# Design review of a nanobody against a bacterial PsbP-domain protein

The target was a bacterial PsbP C-terminal domain-containing protein, or possibly one domain of it. Its binding site spanned several strands, their neighboring loops and an adjoining helical stretch.

Target sequence: MIKNKIIQMGLIAMLGLGFYTAPARADWISHEGANVKLYVPDGWKQDVNGDGILVVNPQDESLMVMFWVIDGVDIKAVLDAFGPEFEKIVQDIQYQSEEPGEITINGMQAYYIQGTGQVEGEAADWEVAVIMADKPLIVVSIAQKGAFNRHEATLTKMVKSIKAAS

Starting nanobody: EVQLQASGGGLVQAGGSLRLSCAASRSISGFITMGWYRQAPGKQRELVASINYLGFEIYPDSVKGRFAISRDNAENTVYLQMNSLKPEDTAVYYCNTRGSGGEQFWGQGTQVTVSS

Predicted structure:
Amino acid sequence: MIKNKIIQMGLIAMLGLGFYTAPARADWISHEGANVKLYVPDGWKQDVNGDGILVVNPQDESLMVMFWVIDGVDIKAVLDAFGPEFEKIVQDIQYQSEEPGEITINGMQAYYIQGTGQVEGEAADWEVAVIMADKPLIVVSIAQKGAFNRHEATLTKMVKSIKAAS
Amino acid sequence: EVQLQASGGGLVQAGGSLRLSCAASRSISGFITMGWYRQAPGKQRELVASINYLGFEIYPDSVKGRFAISRDNAENTVYLQMNSLKPEDTAVYYCNTRGSGGEQFWGQGTQVTVSS
């Protein structure tokens, strides 16, 4: 259920708490539900929880990126349903734009929205994307203030690596 | 605090090209997004192009395929290449940056006028 996934995101996204897994070596990893793979750089933690959410975060635990498949093909309906659940985790949400951006990642159409807010009273930056893989893949990033910029090179490499697994 | 200086506007015939520049008073590598907006008389300001820290570019349909945003972090400058200009592109163009936590900075505008 999307509600349970959002609650897990809120708990993991609390500033300074991070995701509690051991760092992994750099490697390609798969999200089998969406039939995609991505490159996770050396030193970043990774895990898949019981709901099929792939979670990655840097060693300093200043941000997290979560990946999971959403049911259905109506992206507007999914985003409309996601919004209220996201608001339970991120307070004082400010959107960068009123409409989602449209991009292409390795041949896959994607839509994204980004903005700011607060998580547990701390300023946060966030980004939500839907990648049109074999099944739509939702990607949620939540970061302490400044963390997206501190990890820009690594995030760029990881995000631009997302592609169909075959 | 960031100062943004937009330049490169002017008068151009339809079908022509212009390149706008936005120089920042400090490093642009610390921003989440950088972008260009425009405002025609009597209209609301609208996004024209943006580029984020990951290099993701956004264009509305009205300019897609004709405009290209780019950045040069070494020069602290964001560019807007505008090709195949139309009279409907006539507006004051503003550059904008948004930092972590949502702080925004706006440049003063540069006029673009496209004659038919």
């Amino acid at each position: 259920m999307i509600k349970n996934k959002i609650i897990q995101m809120g708990l993991i996204a609390m500033l300074g708490l991070g995701f509690y897994t051991a760092p992994a070596r750099a490697d390609w990893i798969s999200h089998e539900g969406a039939n995609v793979k991505l490159y996770v750089p050396d030193g970043w933690k990774q895990d898949v929880n019981g709901d099929g959410i792939l979670v990655v975060n840097p060693q300093d635990e200043s941000l997290m990126v979560m990946f999971w498949v959403i049911d259905g093909v109506d992206i507007k309906a999914v985003l409309d349903a996601f919004g209220p659940e996201f608001e339970k985790i991120v307070q004082d949400i400010q959107y960068q734009s009123e409409e989602p951006g449209e991009i292409t990642i390795n041949g896959m159409q994607a839509y994204y929205i980004q903005g700011t807010g607060q998580v547990e009273g701390e300023a946060a930056d966030w980004e939500v994307a839907v990648i049109m893989a074999d099944k739509p893949l939702i990607v949620v990033s939540i970061a302490q203030k400044g963390a997206f910029n501190r990890h820009e090179a690594t995030l760029t490499k990881m995000v631009k690596s997302i592609k169909a697994a075959s | 605090e960031v100062q943004l200086q937009a330049s490169g506007g002017g008068l151009v015939q339809a079908g022509g090209s212009l390149r706008l520049s936005c120089a920042a008073s400090r490093s642009i590598s610390g921003f989440i997004t950088m972008g260009w907006y425009r405002q025609a008389p009597g209209k609301q300001r609208e996004l024209v192009a943006s580029i984020n820290y990951l290099g993701f570019e956004i264009y509305p349909d009205s300019v897609k395929g004709r405009f290209a945003i780019s950045r040069d972090n070494a020069e602290n400058t964001v560019y807007l290449q505008m090709n195949s200009l139309k009279p409907e592109d006539t507006a004051v163009y503003y550059c904008n940056t948004r930092g972590s936590g949502g702080e925004q900075f706006w440049g003063q505008g540069t006029q673009v006028t496209v004659s038919s």

All structures and binding effects described here were computed, and none was measured. Residues are numbered sequentially along each chain, without an antibody numbering scheme.

At the start, the binder's CDR2 loop lay across the target's strands and helical stretch, CDR1 reached target Gln96 and Phe148, and CDR3 met target Asp125 and Lys145. Each trial mutated the best design so far, called the reference, and was compared with it.

## Contacts across the three CDRs

Trial 1 combined T33W, L54K and R98N, and was predicted to bind more tightly. In CDR1, Trp33 kept threonine's contact with target Gln96 and extended to Gln114. In CDR2, Leu54 had rested against target Leu155 and Thr156. Lys54 lay along the target's Thr156 and Val159, formed a salt bridge with Glu127, and hydrogen-bonded to Tyr112 and, through its backbone, Lys160. Lysine's long chain and charged tip plausibly suited this partly nonpolar, partly acidic patch.

Position 98 in CDR3 remained peripheral, while binder Ser50 gained a hydrogen bond to target Gln96. No mutation could be credited alone, and all three were carried forward.

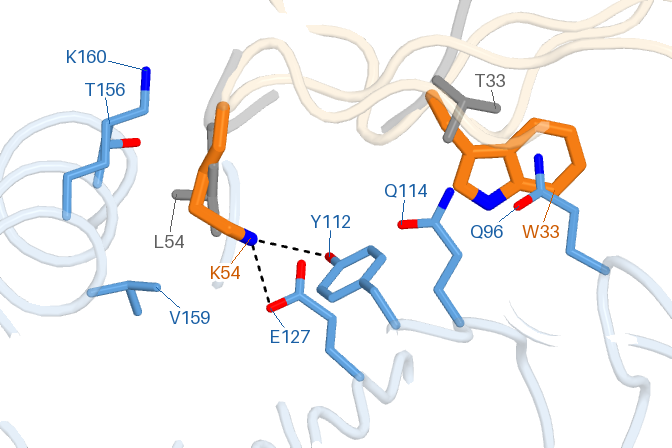
L54K and T33W, with old side chains in gray, new ones in orange, and target residues including Gln96, Tyr112 and Glu127 in blue. Only one of the repeated predictions is pictured each time, with dashes for its possible hydrogen bonds; the description keeps to bonds found in a majority of the models.

Trial 2, G101D in CDR3, left predicted binding about the same. The Gly101 backbone had hydrogen-bonded to target Asp125, whereas aspartate only grazed target Lys145. Binder Ser100 also lost its bond to Asp125, but rearranged its bond to target Gly146 and met Asn149, perhaps compensating. The reference stood.

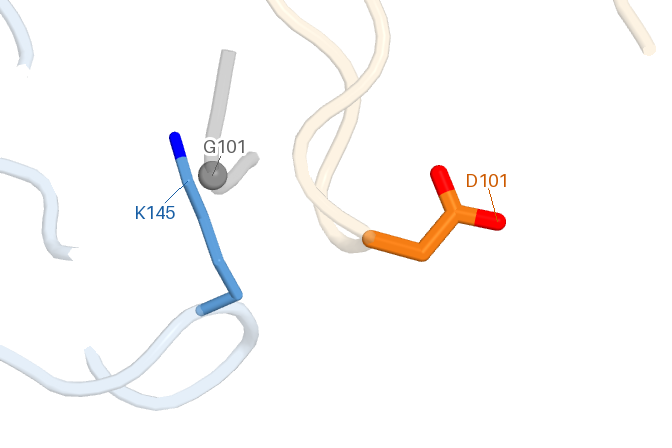
G101D beside target Lys145, with the old binder laid onto the new pose.

## CDR2 and its CDR1 neighbors

Trial 3 paired F56Y with I58M and was strongly disfavored by the calculation. Binder Phe56 had nestled among target Ile103, Tyr112, Val159 and Lys160, with binder Ile58 against target Gly101 and Tyr112. The variant could not be placed reliably, so disruption of this largely nonpolar patch was only an inference.

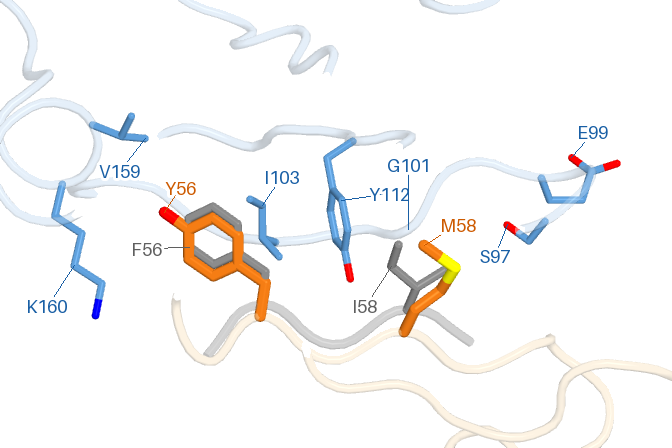
F56Y and I58M near target Gly101, Ile103, Tyr112 and Val159.

With S50E in trial 4, predicted binding was far weaker. The binder's small Ser50 had hydrogen-bonded to target Gln96, and no dependable complex emerged with glutamate. Its extra length or its charge may have been hard to accommodate.

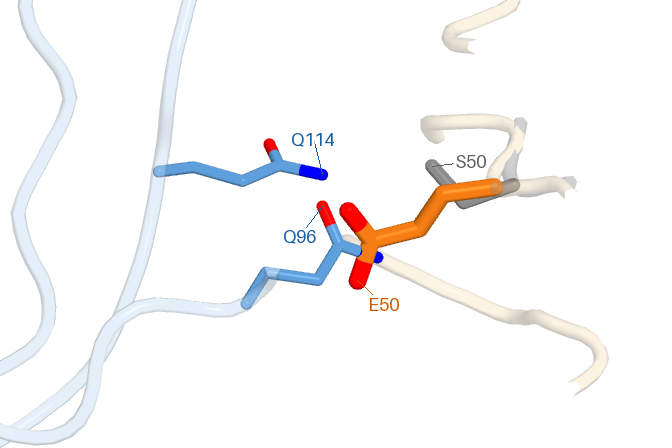
S50E near target Gln96 and Gln114, with the variant laid onto the reference pose.

Trial 5 introduced S29T and Y53E, giving what was expected to be a much weaker binder. Binder Ser29 had only brushed target Glu152, but Tyr53 had hydrogen-bonded to target Glu127 and leaned against Phe148 and Glu152. The new arrangement was uncertain. Placing an acid between two target glutamates seemed the likelier problem, although neither mutation was tested alone.

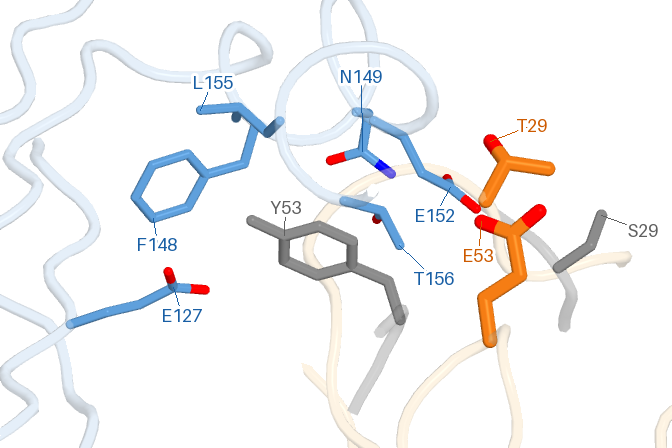
Y53E and S29T near target Glu127, Phe148 and Glu152, with the variant laid onto the reference pose.

In trial 6, Y53R and N98R were predicted to diminish binding greatly. Arg53 formed a salt bridge with target Glu152 and a hydrogen bond to Asn149, but gave up tyrosine's contacts with Glu127 and Phe148. Binder Ile32 also lost Phe148, while Arg98 settled against target Thr116. The new charge pair apparently could not replace the aromatic fit, though Arg98 may have contributed to the loss.

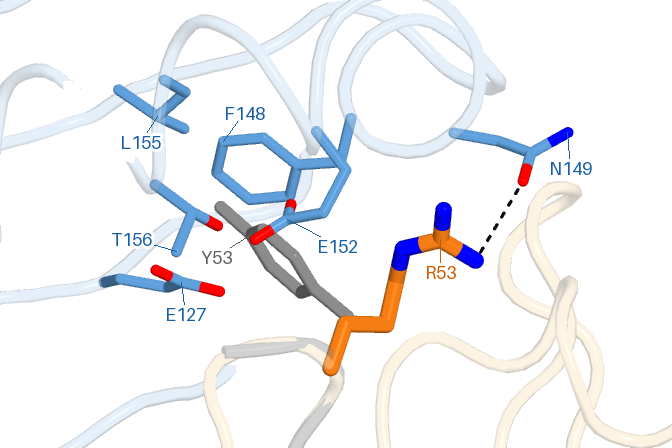
Y53R among target Glu127, Phe148, Asn149 and Glu152.

Trial 7, combining W33Y, Y53R and G101D, was predicted to bind far more weakly. It shrank the ring facing target Gln96 and Gln114, removed the tyrosine bonded to Glu127, and replaced the glycine bonded to Asp125. Without a trustworthy pose the cause remained open, but the neutral result for G101D alone pointed toward the aromatic positions.

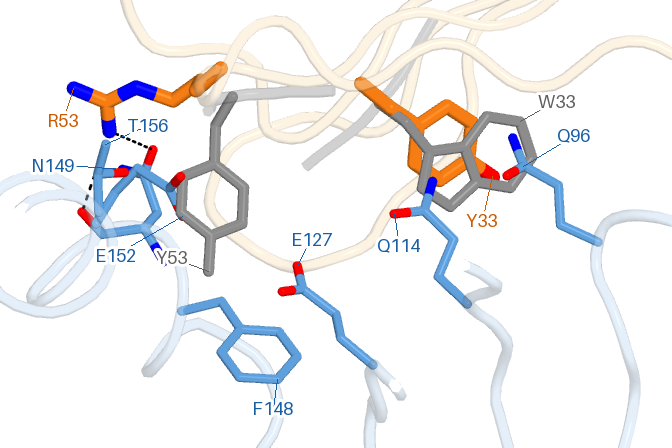
Y53R and W33Y near target Gln96, Gln114, Glu127 and Glu152.

The calculation disfavored K54N in trial 8. Asn54 retained the contact with target Thr156 and the backbone bond to Lys160, but lost the Glu127 salt bridge, the Tyr112 hydrogen bond and the Val159 contact. This suggested that lysine's reach, charge or both mattered.

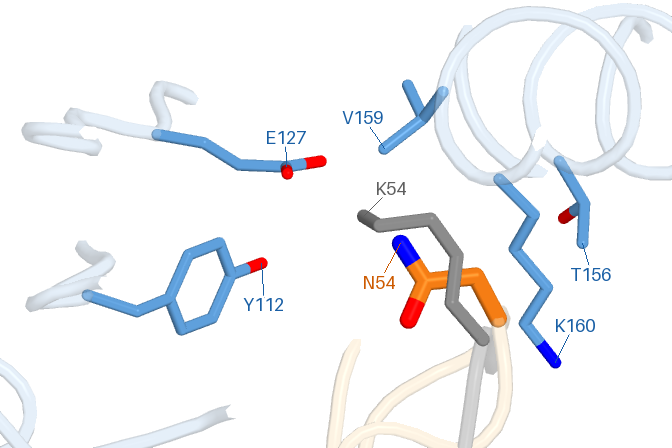
K54N with target Tyr112, Glu127, Thr156, Val159 and Lys160.

Trial 9 tested F56Y alone, and predicted binding was much weaker. Adding a hydroxyl to the ring beside target Ile103, Tyr112 and Val159 left no convincing bound arrangement. The pocket probably lacked room or a polar partner for it, which could explain trial 3 without implicating I58M.

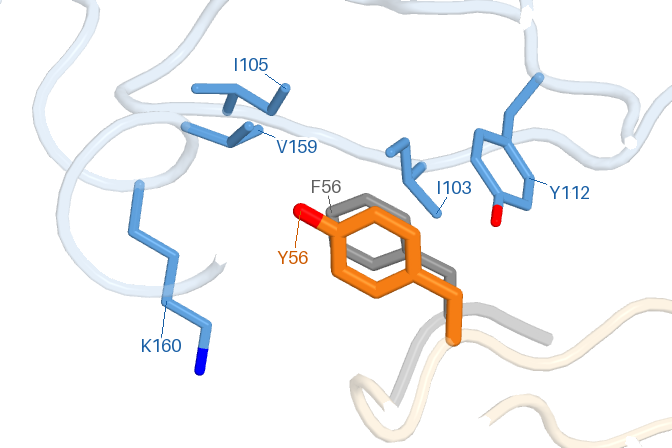
F56Y beside target Ile103, Ile105, Tyr112, Val159 and Lys160.

Y53L and F56N, made together in trial 10, were heavily disfavored by the calculation. The binder lost both the ring bonded to target Glu127 and the ring lying against Ile103 and Val159, and its placement became unreliable. The smaller side chains presumably filled these spaces poorly, but their effects could not be separated.

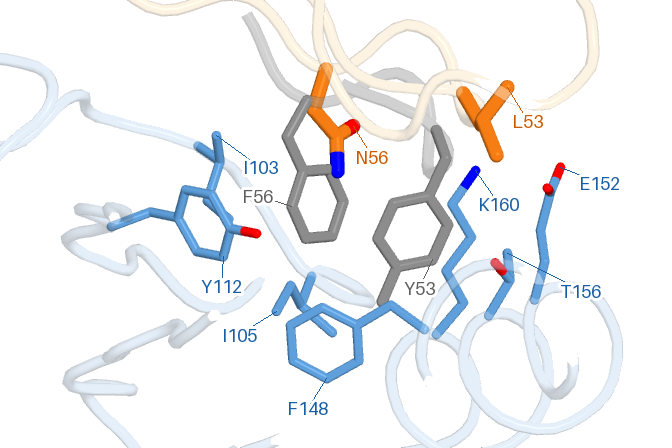
F56N and Y53L near target Ile103, Tyr112, Phe148 and Glu152, with the variant laid onto the reference pose.

Trial 11 made S29G in CDR1, with no appreciable change in predicted binding. Serine had skimmed target Glu152, and glycine was similarly marginal near Asn149 and Glu152, consistent with a position on the rim. The trial 1 design remained the reference.

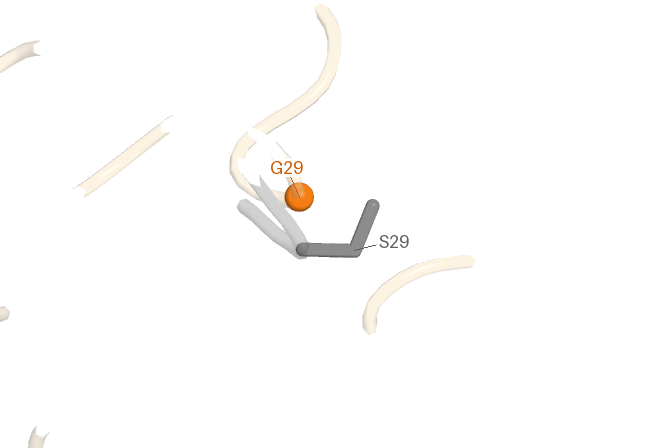
S29G, with no target residue close enough to be drawn.

## CDR3 and the target's loops

Trial 12 combined S50G in CDR2 with S100T in CDR3, and the variant was expected to be a weaker binder. Ser50 had hydrogen-bonded to target Gln96, and Ser100 to target Asp125 and the Gly146 backbone. Neither replacement held a consistent contact. Binder Gly101 also lost its bond to Asp125, and a new bond from binder Asn98 to Gln96 apparently did not make up the difference.

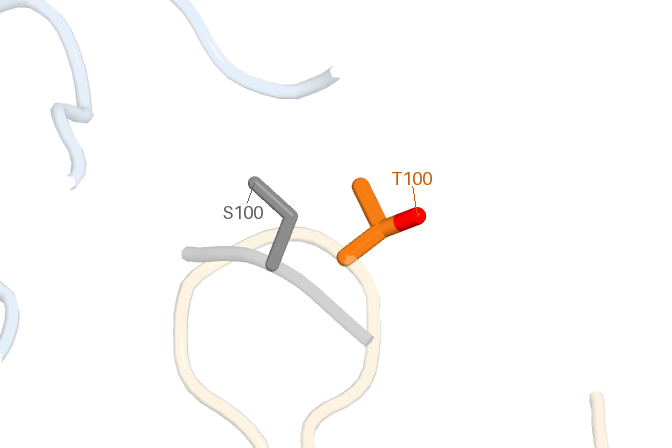
S100T, with the old binder laid onto the new pose and no target residue near enough to draw.

In trial 13, G99D was predicted to boost binding. Glycine and aspartate both made only glancing contact with target Asn149, so the contacts did not explain the gain. The mutation joined the reference.

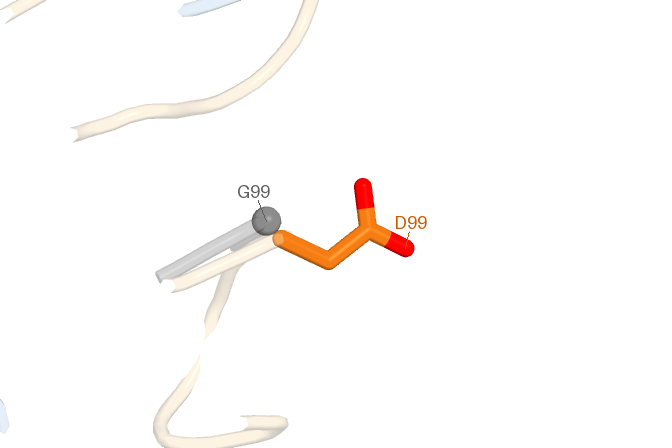
G99D, with no target residue within drawing distance.

Trial 14 added G101D and G102S, and predicted binding was stronger. Position 101 lost its backbone bond to target Asp125, but the previously peripheral position 102 gained one to target Lys145. Binder Asn98 and the Asp99 backbone also bonded to Lys145, and binder Ile32 reached Asp125. Elsewhere, binder Gly30 and Lys54 lost hydrogen bonds to target Asn149 and Tyr112, respectively, and binder Tyr53 left target Leu155.

The network around Lys145 plausibly outweighed those losses. G101D had been neutral in an earlier background, but G102S was never tested alone, so the gain belonged to the pair. Both were carried forward.

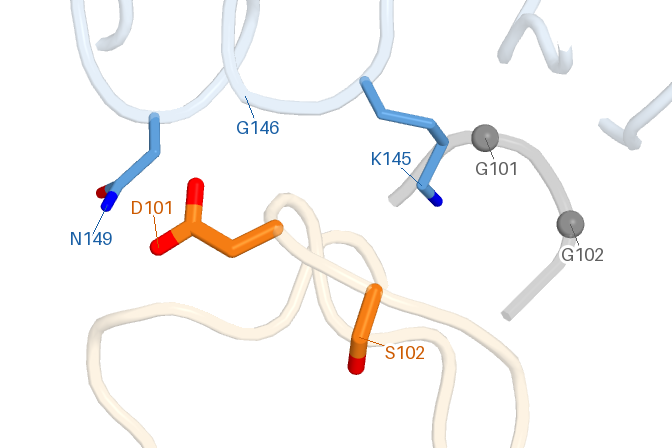
G101D and G102S near target Lys145, Gly146 and Asn149, with the old binder laid onto the new pose.

Trial 15, D99E, was predicted to bind more weakly. The Asp99 backbone had bonded to target Lys145, whereas Glu99 kept no lasting target contact. Because the charge was unchanged, the longer side chain may have disturbed the loop's shape.

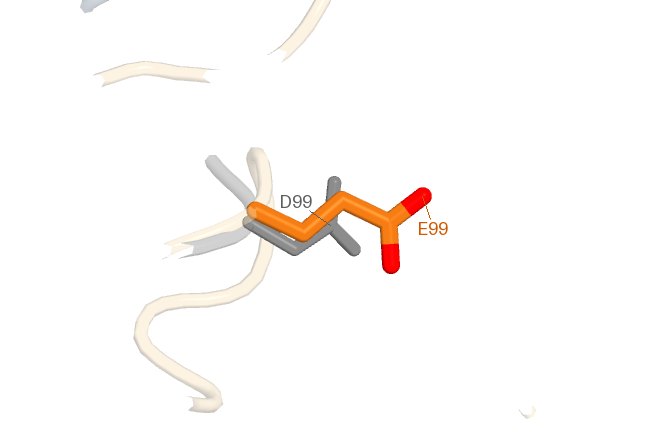
D99E, with no target residue close enough to be shown.

## CDR1 and CDR2 over the strands

Trial 16 restored two starting residues through W33T and K54L, and was expected to yield a far weaker binder. Trp33 had covered target Gln96, Gln114 and Gly115, while Lys54 had paired with target Glu127. The variant had no well-defined pose. The result supported keeping the pair without revealing each residue's share.

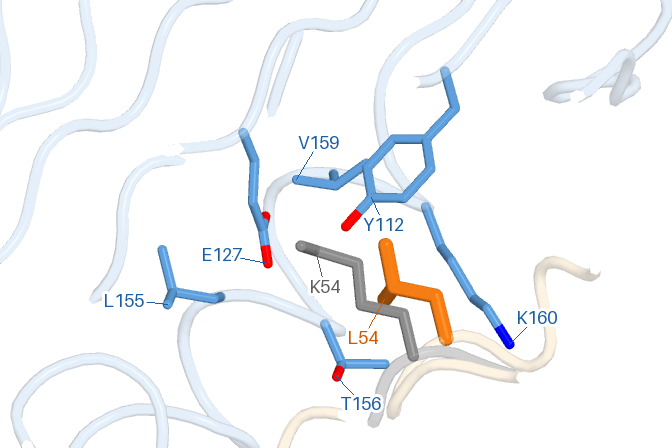
K54L near target Tyr112, Glu127, Leu155 and Val159.

## The interface as a whole

The best design came from trial 14 and was predicted to bind far more tightly than the start. It carried T33W, L54K, R98N, G99D, G101D and G102S.

Final nanobody: EVQLQASGGGLVQAGGSLRLSCAASRSISGFIWMGWYRQAPGKQRELVASINYKGFEIYPDSVKGRFAISRDNAENTVYLQMNSLKPEDTAVYYCNTNDSDSEQFWGQGTQVTVSS

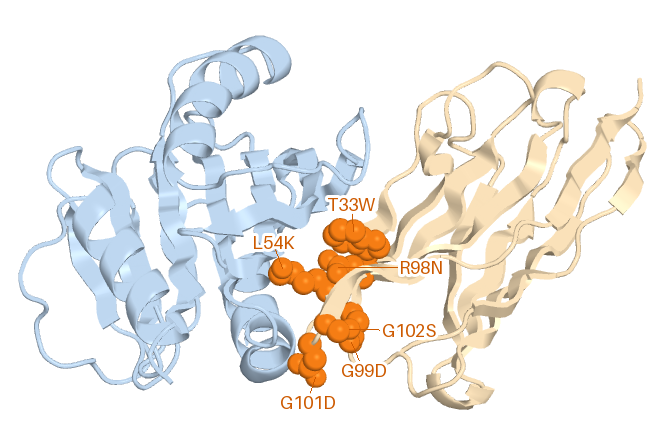
The final complex, with the target in pale blue, the binder in pale orange and side chains that differ from the start as orange spheres.

The predictions favored an interface centered on CDR2, with Phe56 in the target's nonpolar pocket, Tyr53 and a long, positive Lys54 both engaging target Glu127, and a small, polar Ser50 beside target Gln96. They also favored a broad Trp33 over Gln96 and Gln114, at least alongside Lys54. In CDR3, they preferred aspartate at 99, Ser100, and Asp101 together with Ser102, in a loop that bonded to target Lys145 and Gly146 largely through its backbone.

On the same evidence, the single changes to avoid were a hydroxyl on the ring at binder position 56, glutamate at 50 or 99, and a shorter, neutral asparagine at 54. Every variant lacking Tyr53 was also strongly disfavored by the calculation, although each carried other mutations, so that ring was best left in place.